# Minibinder mutations against a calycin-like protein

The target is a calycin-like domain-containing protein from Bacillota.

Target sequence: MKNVMLKIKGRQTSTEGEENVIELITEGKLYNKNGSYYLVYDETEISGMEGSTTTLKIQGHKISMKRFGNNTSSLIFEKGQRHITEYMTAYGDMTLEVVTDKVDVNISETGKGNIDLSYRLNLSENIESNNHLTIDIM

Starting binder: SRRRERRRAEIGGVVFDIEDLELSDEEADELIRRIERFIDRLRRRGRDDEDQRKLIRILEKMIEDLRNGNAEDVLRLLLDPVPSVLASAIFSE

This is the structural model for those sequences.
Amino acid sequence: MKNVMLKIKGRQTSTEGEENVIELITEGKLYNKNGSYYLVYDETEISGMEGSTTTLKIQGHKISMKRFGNNTSSLIFEKGQRHITEYMTAYGDMTLEVVTDKVDVNISETGKGNIDLSYRLNLSENIESNNHLTIDIM
Amino acid sequence: SRRRERRRAEIGGVVFDIEDLELSDEEADELIRRIERFIDRLRRRGRDDEDQRKLIRILEKMIEDLRNGNAEDVLRLLLDPVPSVLASAIFSE
Repeated sequence: MKNVMLKIKGRQTSTEGEENVIELITEGKLYNKNGSYYLVYDETEISGMEGSTTTLKIQGHKISMKRFGNNTSSLIFEKGQRHITEYMTAYGDMTLEVVTDKVDVNISETGKGNIDLSYRLNLSENIESNNHLTIDIM
Repeated sequence: SRRRERRRAEIGGVVFDIEDLELSDEEADELIRRIERFIDRLRRRGRDDEDQRKLIRILEKMIEDLRNGNAEDVLRLLLDPVPSVLASAIFSE
């Protein structure tokens, strides 16, 4: 187990052309077990109420993201694969379809590196976006 | 000691520095207006299925929280860098 700093940057483009960038800089933990890497980070509540915990399991070119807490989701990123899941929020559950275009993972023996994901999201067959996610492990 | 996190968003060309998942009253009012416009766009598409009705109900609950001064859950949903498809739709011009 190793404490790391994570820079998580998501870039989304809707079918209407709007582009958004969301960047999170947070502390996390990196584990290596049985040839898989695990990245764990929390999003803190100011009031002391429970937030969420995100775990990324990295198995070569496949990434499984599980989030538990206020927003609960389980996403699988694997090139050329389509995954459908339920995205559970404080306001209700929505069907989320993920189609993954690219998964690039570069993690050194010291635990530093980066992850680069490209994927398309479709929410309840209503809203589609193109997503590019980078995670720098520092 | 508490964890240090910084969340920064550029949405629709506007930069947000959101450290505590809070909005001013003016910011909350603007977000409400954007969500209302998105609901109007959904209704104008002419679809009337359960998925669309469910999405509209979710958006309406978000508006109610914002009106009551409770922005944290709304912002956590919208400003997630991984599954943030709603943000793109809501912040469209």

All structures and outcomes here are computed predictions about the interface, not measurements.

## E22D/Q52R/L86R

If E22D/Q52R/L86R goes ahead, the incumbent, here the starting design, is predicted to remain the better binder. Binder L86, in helix 4, rests against target M94 and L123, whereas arginine meets target Q12 instead. Positions 22 and 52 give up only marginal contacts. Removing leucine from a hydrophobic patch is the likeliest cost, though the mutant does not isolate it.

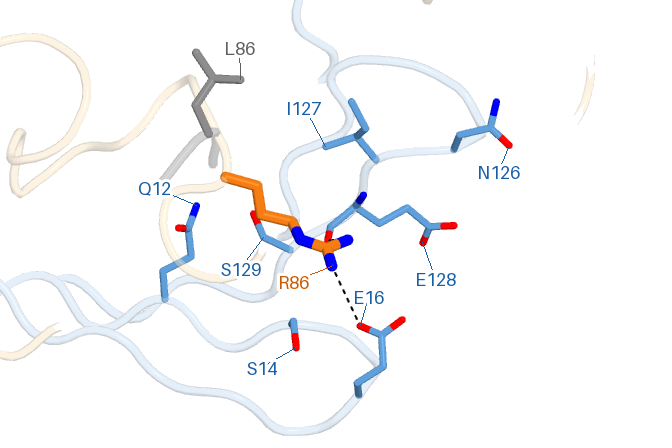
L86R near target Q12 and I127, with the old side chain gray, the new one orange and target residues blue. Here and below, any dashes link polar atoms that lie close in one sampled model; the text counts only contacts that most of the models share.

## R8Q/L77W/L79I

Against the incumbent, this mutant loses heavily on predicted affinity. Binder L77, in helix 3, lies against target Y87, T89 and Y91; tryptophan trades Y91 for M94 and hydrogen-bonds to Y87. L79I loosens a loop contact with target I22, while R8Q keeps its backbone bond to target E23. The bulky indole may fit poorly, but the blame could be shared.

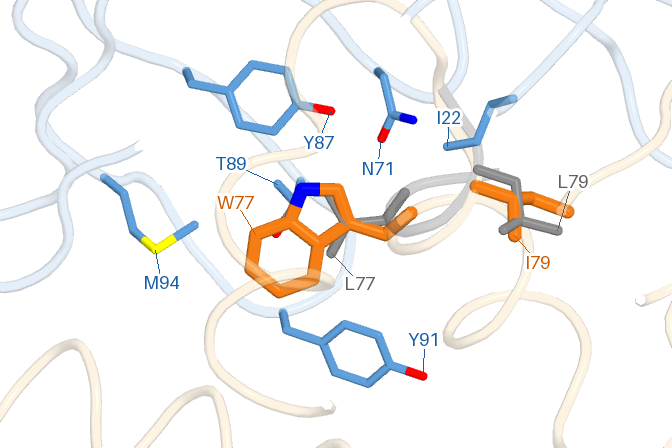
L77W and L79I with target I22, Y87, T89, Y91 and M94.

## K61L

The modelled interface after K61L is plausibly as stable as before, so the incumbent stays. Both side chains at this helix 2 position lean on target Y91, suggesting that the ring needs only a hydrocarbon neighbour here.

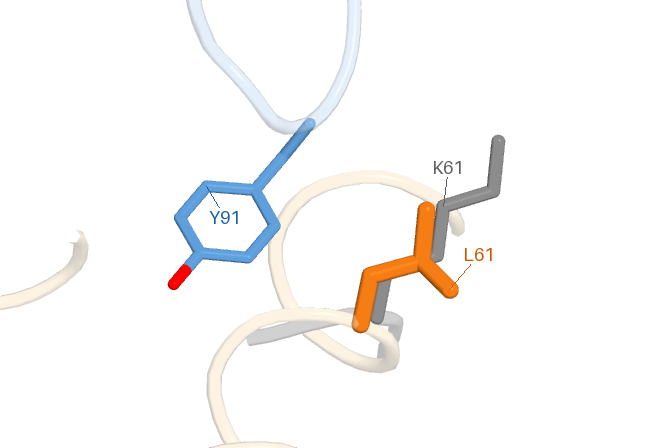
K61L beside target Y91.

## R8H/S88A/F91M

With R8H/S88A/F91M, the mutant is expected to match the incumbent, which is retained. Binder position 8 again pairs with target E23 through its backbone. In helix 4, S88A removes a hydrogen bond to target N20, and position 91 stays peripheral. That bond appears dispensable.

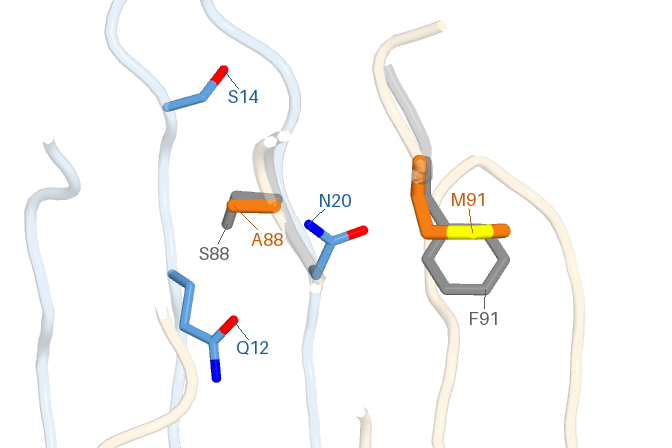
S88A and F91M near target Q12, S14 and N20.

## A9I/K54Y/D80Q

This mutant loses to the incumbent on predicted affinity. In the loop before helix 4, D80Q replaces a salt bridge to target R67 with hydrogen bonds to R67 and Y87. Binder position 54 still holds the backbone of target D93, and position 9 remains marginal. Losing the charge pair may explain the result, although binder strand 1 also loses bonds to target I25 and E43.

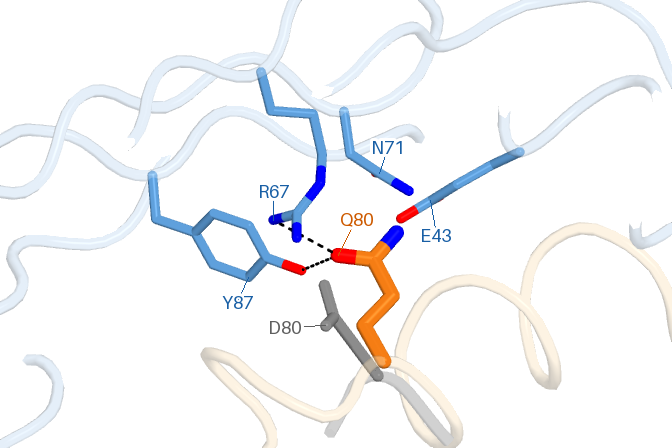
D80Q with target E43, R67 and Y87.

## P83V

After P83V, the modelled interface is plausibly more stable, and this mutant becomes the incumbent. Proline in this binder loop contacts target Y87; valine keeps that contact and also reaches target L96. The branched side chain probably fills the hydrophobic space more fully.

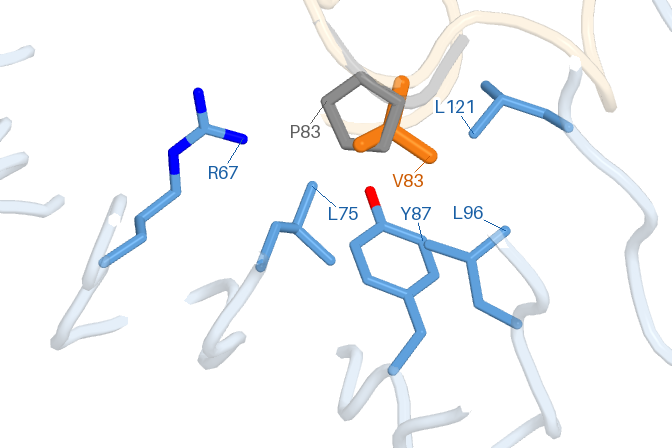
P83V among target L75, Y87, L96 and L121.

## R76Q

If R76Q is made, the mutant is predicted to equal the incumbent, so arginine stays. In the incumbent's helix 3, R76 forms a salt bridge with target E45 and bonds to the backbone of target T44. Glutamine hydrogen-bonds to target N70 instead, so either the exchange is even or these contacts matter little.

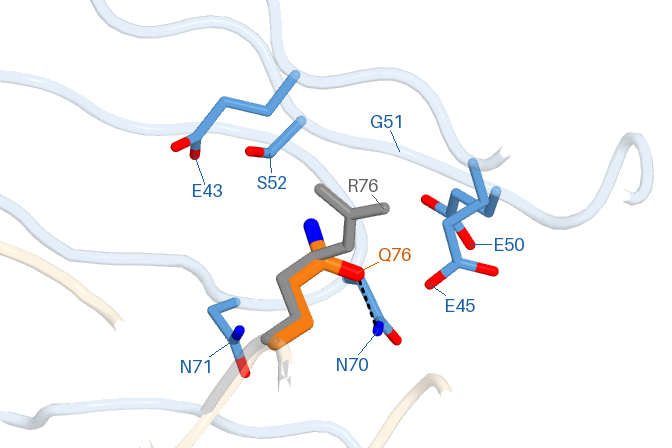
R76Q near target E45, N70 and N71.

## A9M/L86F/F91V

Against the incumbent, this mutant ties on computed affinity and is not kept. Binder positions 9 and 86 retain target I22 and L123 respectively. V91 gains contact with target N20, while binder I11 loses it. The tolerance for phenylalanine fits a preference for a nonpolar residue at 86.

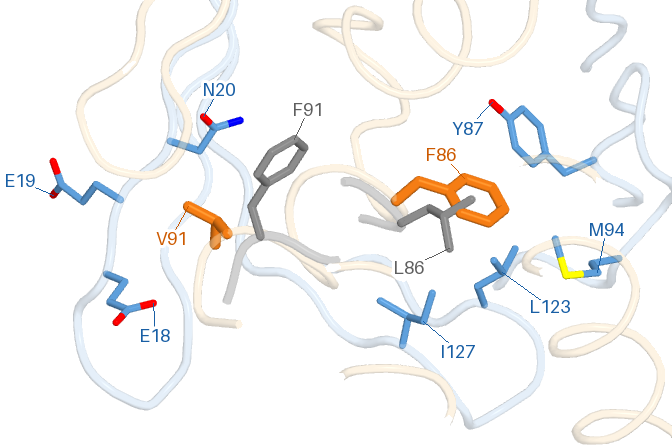
L86F and F91V with target N20, M94 and L123.

## E5K

The predicted interface is plausibly just as stable after E5K, and the incumbent stands. Binder E5, in strand 1, touches target T26 and E43. Lysine extends along target D42 to E45 and hydrogen-bonds to T26 and the D42 backbone. A positive charge should suit this acidic stretch, so the contacts do not explain the tie.

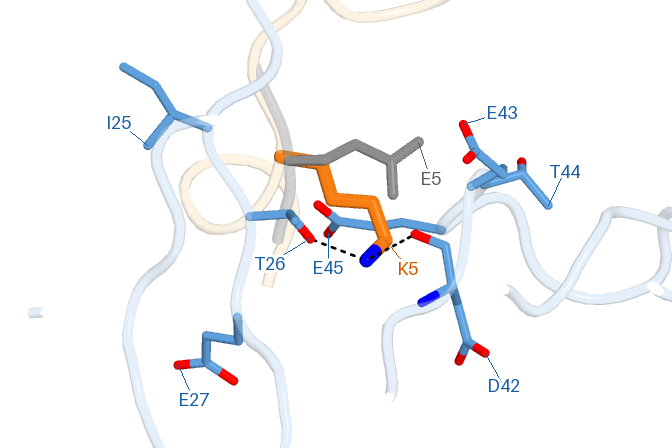
E5K beside target T26 and D42 to E45.

## D65T

With D65T, the mutant is expected to bind about as well as the incumbent, which stays. Threonine in helix 2 preserves both the hydrogen bond and the close contact with target Y91. The binder shifts, gaining contacts with target T95 while losing some along its own strand 1, changes that may offset each other.

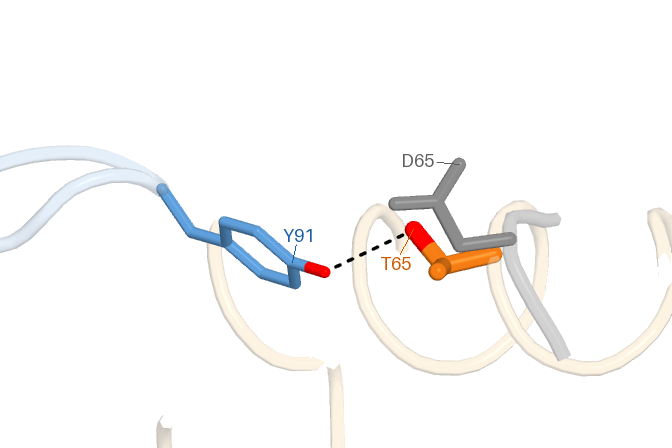
D65T beside target Y91, with the old binder laid onto the new pose.

## R76H

The R76H mutant ties with the incumbent on predicted affinity and is set aside. Histidine gives up arginine's bonds to target T44 and E45 and only grazes target N70 and N71. With little replacing it, the salt bridge seems to contribute little, as is common at exposed sites.

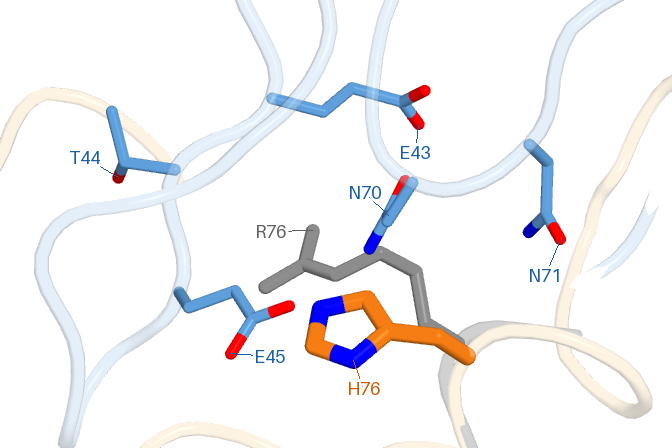
R76H near target T44, E45, N70 and N71.

## E5Q/I11L/K61L

The modelled interface after E5Q/I11L/K61L is plausibly more stable, and all three mutations join P83V in the new incumbent. Binder Q5 hydrogen-bonds to target T26 and the backbones of target D42 and E45, while neighbouring binder R4 gains backbone pairing with target E27. L11 keeps contact with target N20 and I22, and L61 with target Y91.

A neutral amide may settle the strand against the acidic stretch. However, E5K makes similar contacts without benefit, K61L alone ties, and I11L is never tested alone, so no single mutation earns the credit.

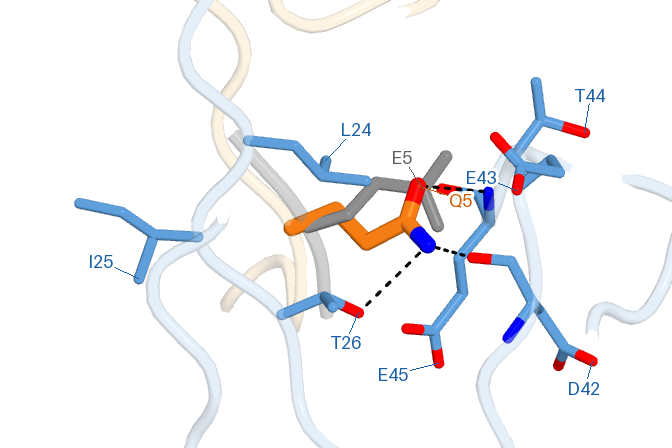
E5Q with target L24, T26 and D42 to E45.

## R4G/R47K/L79F

If R4G/R47K/L79F goes ahead, the incumbent is predicted to be matched as a binder, so it stays. Among these loop mutations, R4G loses the salt bridge and backbone pairing with target E27, and R47K loses hydrogen bonds to target E125 and N126. Position 79 still only brushes target I22. The lost bonds may be minor, or offset by a restored salt bridge between binder R7 and target E43.

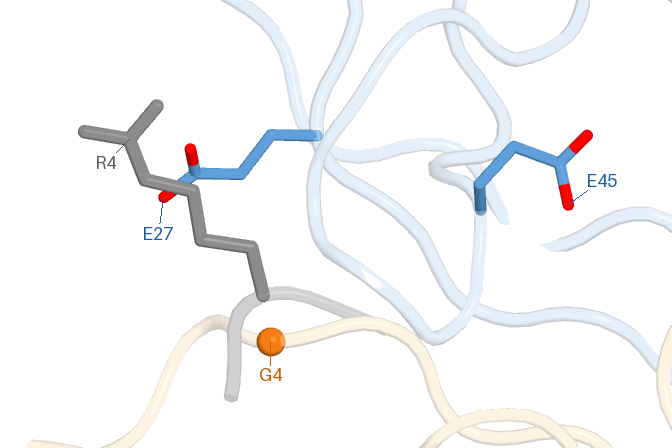
R4G near target E27 and E45.

## R7L/L21Y/V85I

Against the incumbent, this mutant draws level on predicted affinity and is not adopted. Binder V85, in helix 4, already nestles among target L121, L123 and I127 to S129; isoleucine adds N122. R7L keeps target L24 but loses a bond to the target E43 backbone, and L21Y moves from target T44 to I46 and S47. The site around 85 may already be adequately filled.

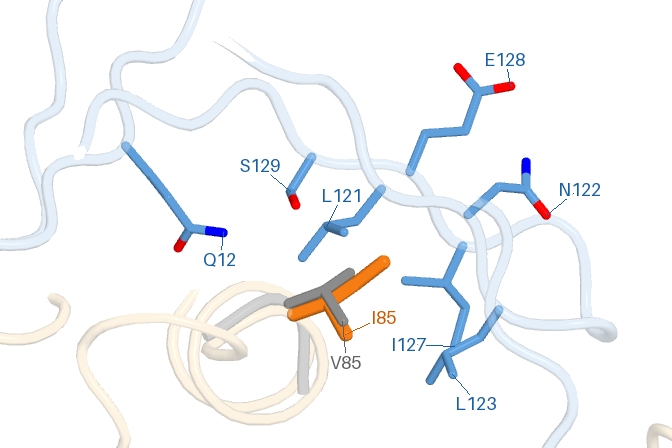
V85I among target L121 to L123 and I127 to S129.

## L77I

After L77I, the computed interface is plausibly as stable as before, and leucine is retained. Isoleucine keeps target T89 and Y91 but lets go of Y87, and binder V74 loses its backbone bond to target Y91. An aliphatic residue of the same size appears acceptable here.

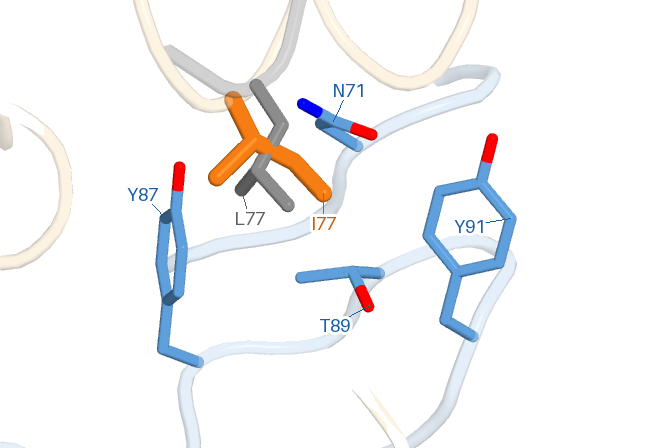
L77I with target Y87, T89 and Y91.

## L21Y

With L21Y alone, the mutant is expected to match the incumbent, which again stays. Leucine in this binder loop touches target T44, whereas tyrosine finds no lasting partner. Both mutants carrying it tie, suggesting a peripheral position.

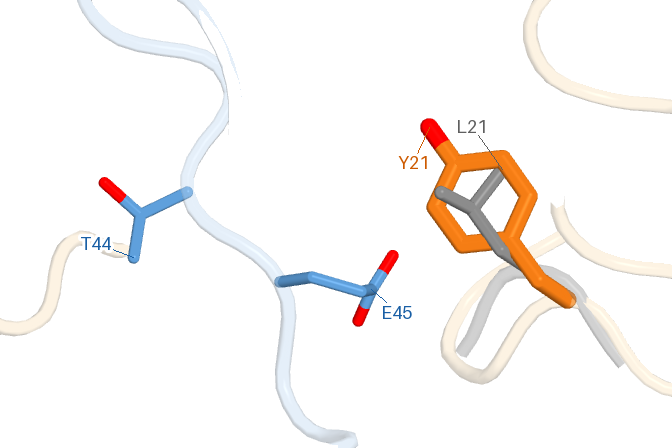
L21Y near target T44 and E45.

## V74A

The V74A mutant loses to the incumbent on predicted affinity and is dropped. In binder helix 3, alanine keeps the backbone hydrogen bond to target Y91 but loses valine's side-chain contact with it. Less nonpolar cover for the ring is the likely cost, though binder R4 and Q5 also lose contacts.

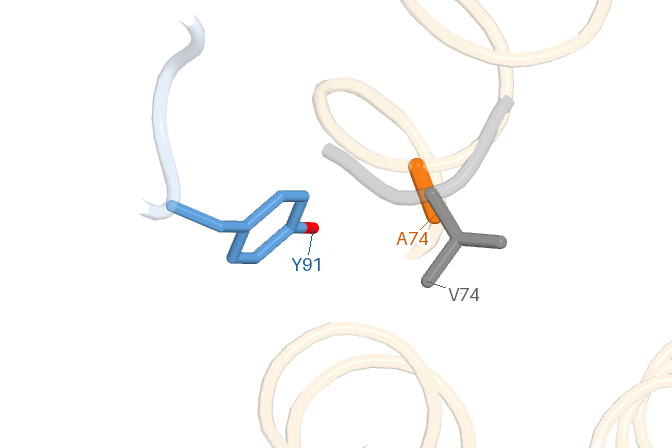
V74A beside target Y91.

## The E5Q/I11L/K61L/P83V design

The best design overall carries E5Q/I11L/K61L/P83V. It is predicted to bind far better than the start, and its interface is modelled with confidence.

Final sequence: SRRRQRRRAELGGVVFDIEDLELSDEEADELIRRIERFIDRLRRRGRDDEDQRKLIRILELMIEDLRNGNAEDVLRLLLDPVVSVLASAIFSE

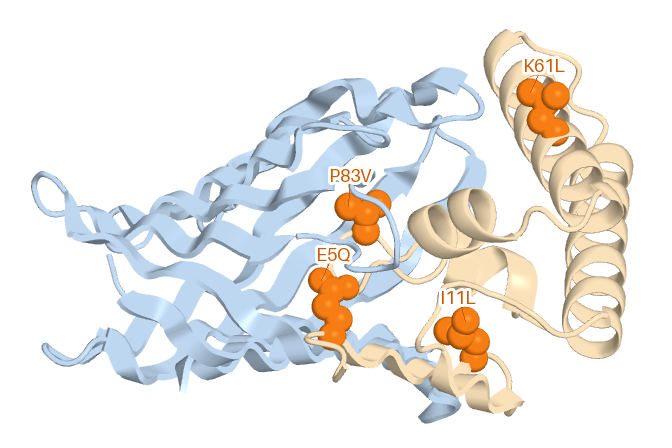
The final complex, with the target pale blue, the binder pale orange and the E5Q/I11L/K61L/P83V side chains as orange spheres.

## What this target wants from a binder

The predictions favor nonpolar cover around target Y91, supplied by binder I58, L61, M62, V74 and L77, with a hydrogen bond from aspartate or threonine at 65. They also favor hydrophobic residues at binder positions 81 to 83, 85 and 86. Valine at 83, reaching target L96, is the only gain traced to a single mutation.

Binder strand 1 pairs with target V21, E23 and I25 through its backbone and tolerates varied side chains; Q5 and L11 are favored as a set with L61. Polar contacts from binder positions 4, 47, 76 and 88 appear negotiable.

The predictions argue against shrinking binder V74 to alanine. Less certainly, because each comes with other mutations, they disfavor tryptophan at 77, arginine at 86, and removing the charge that binder D80 presents to target R67.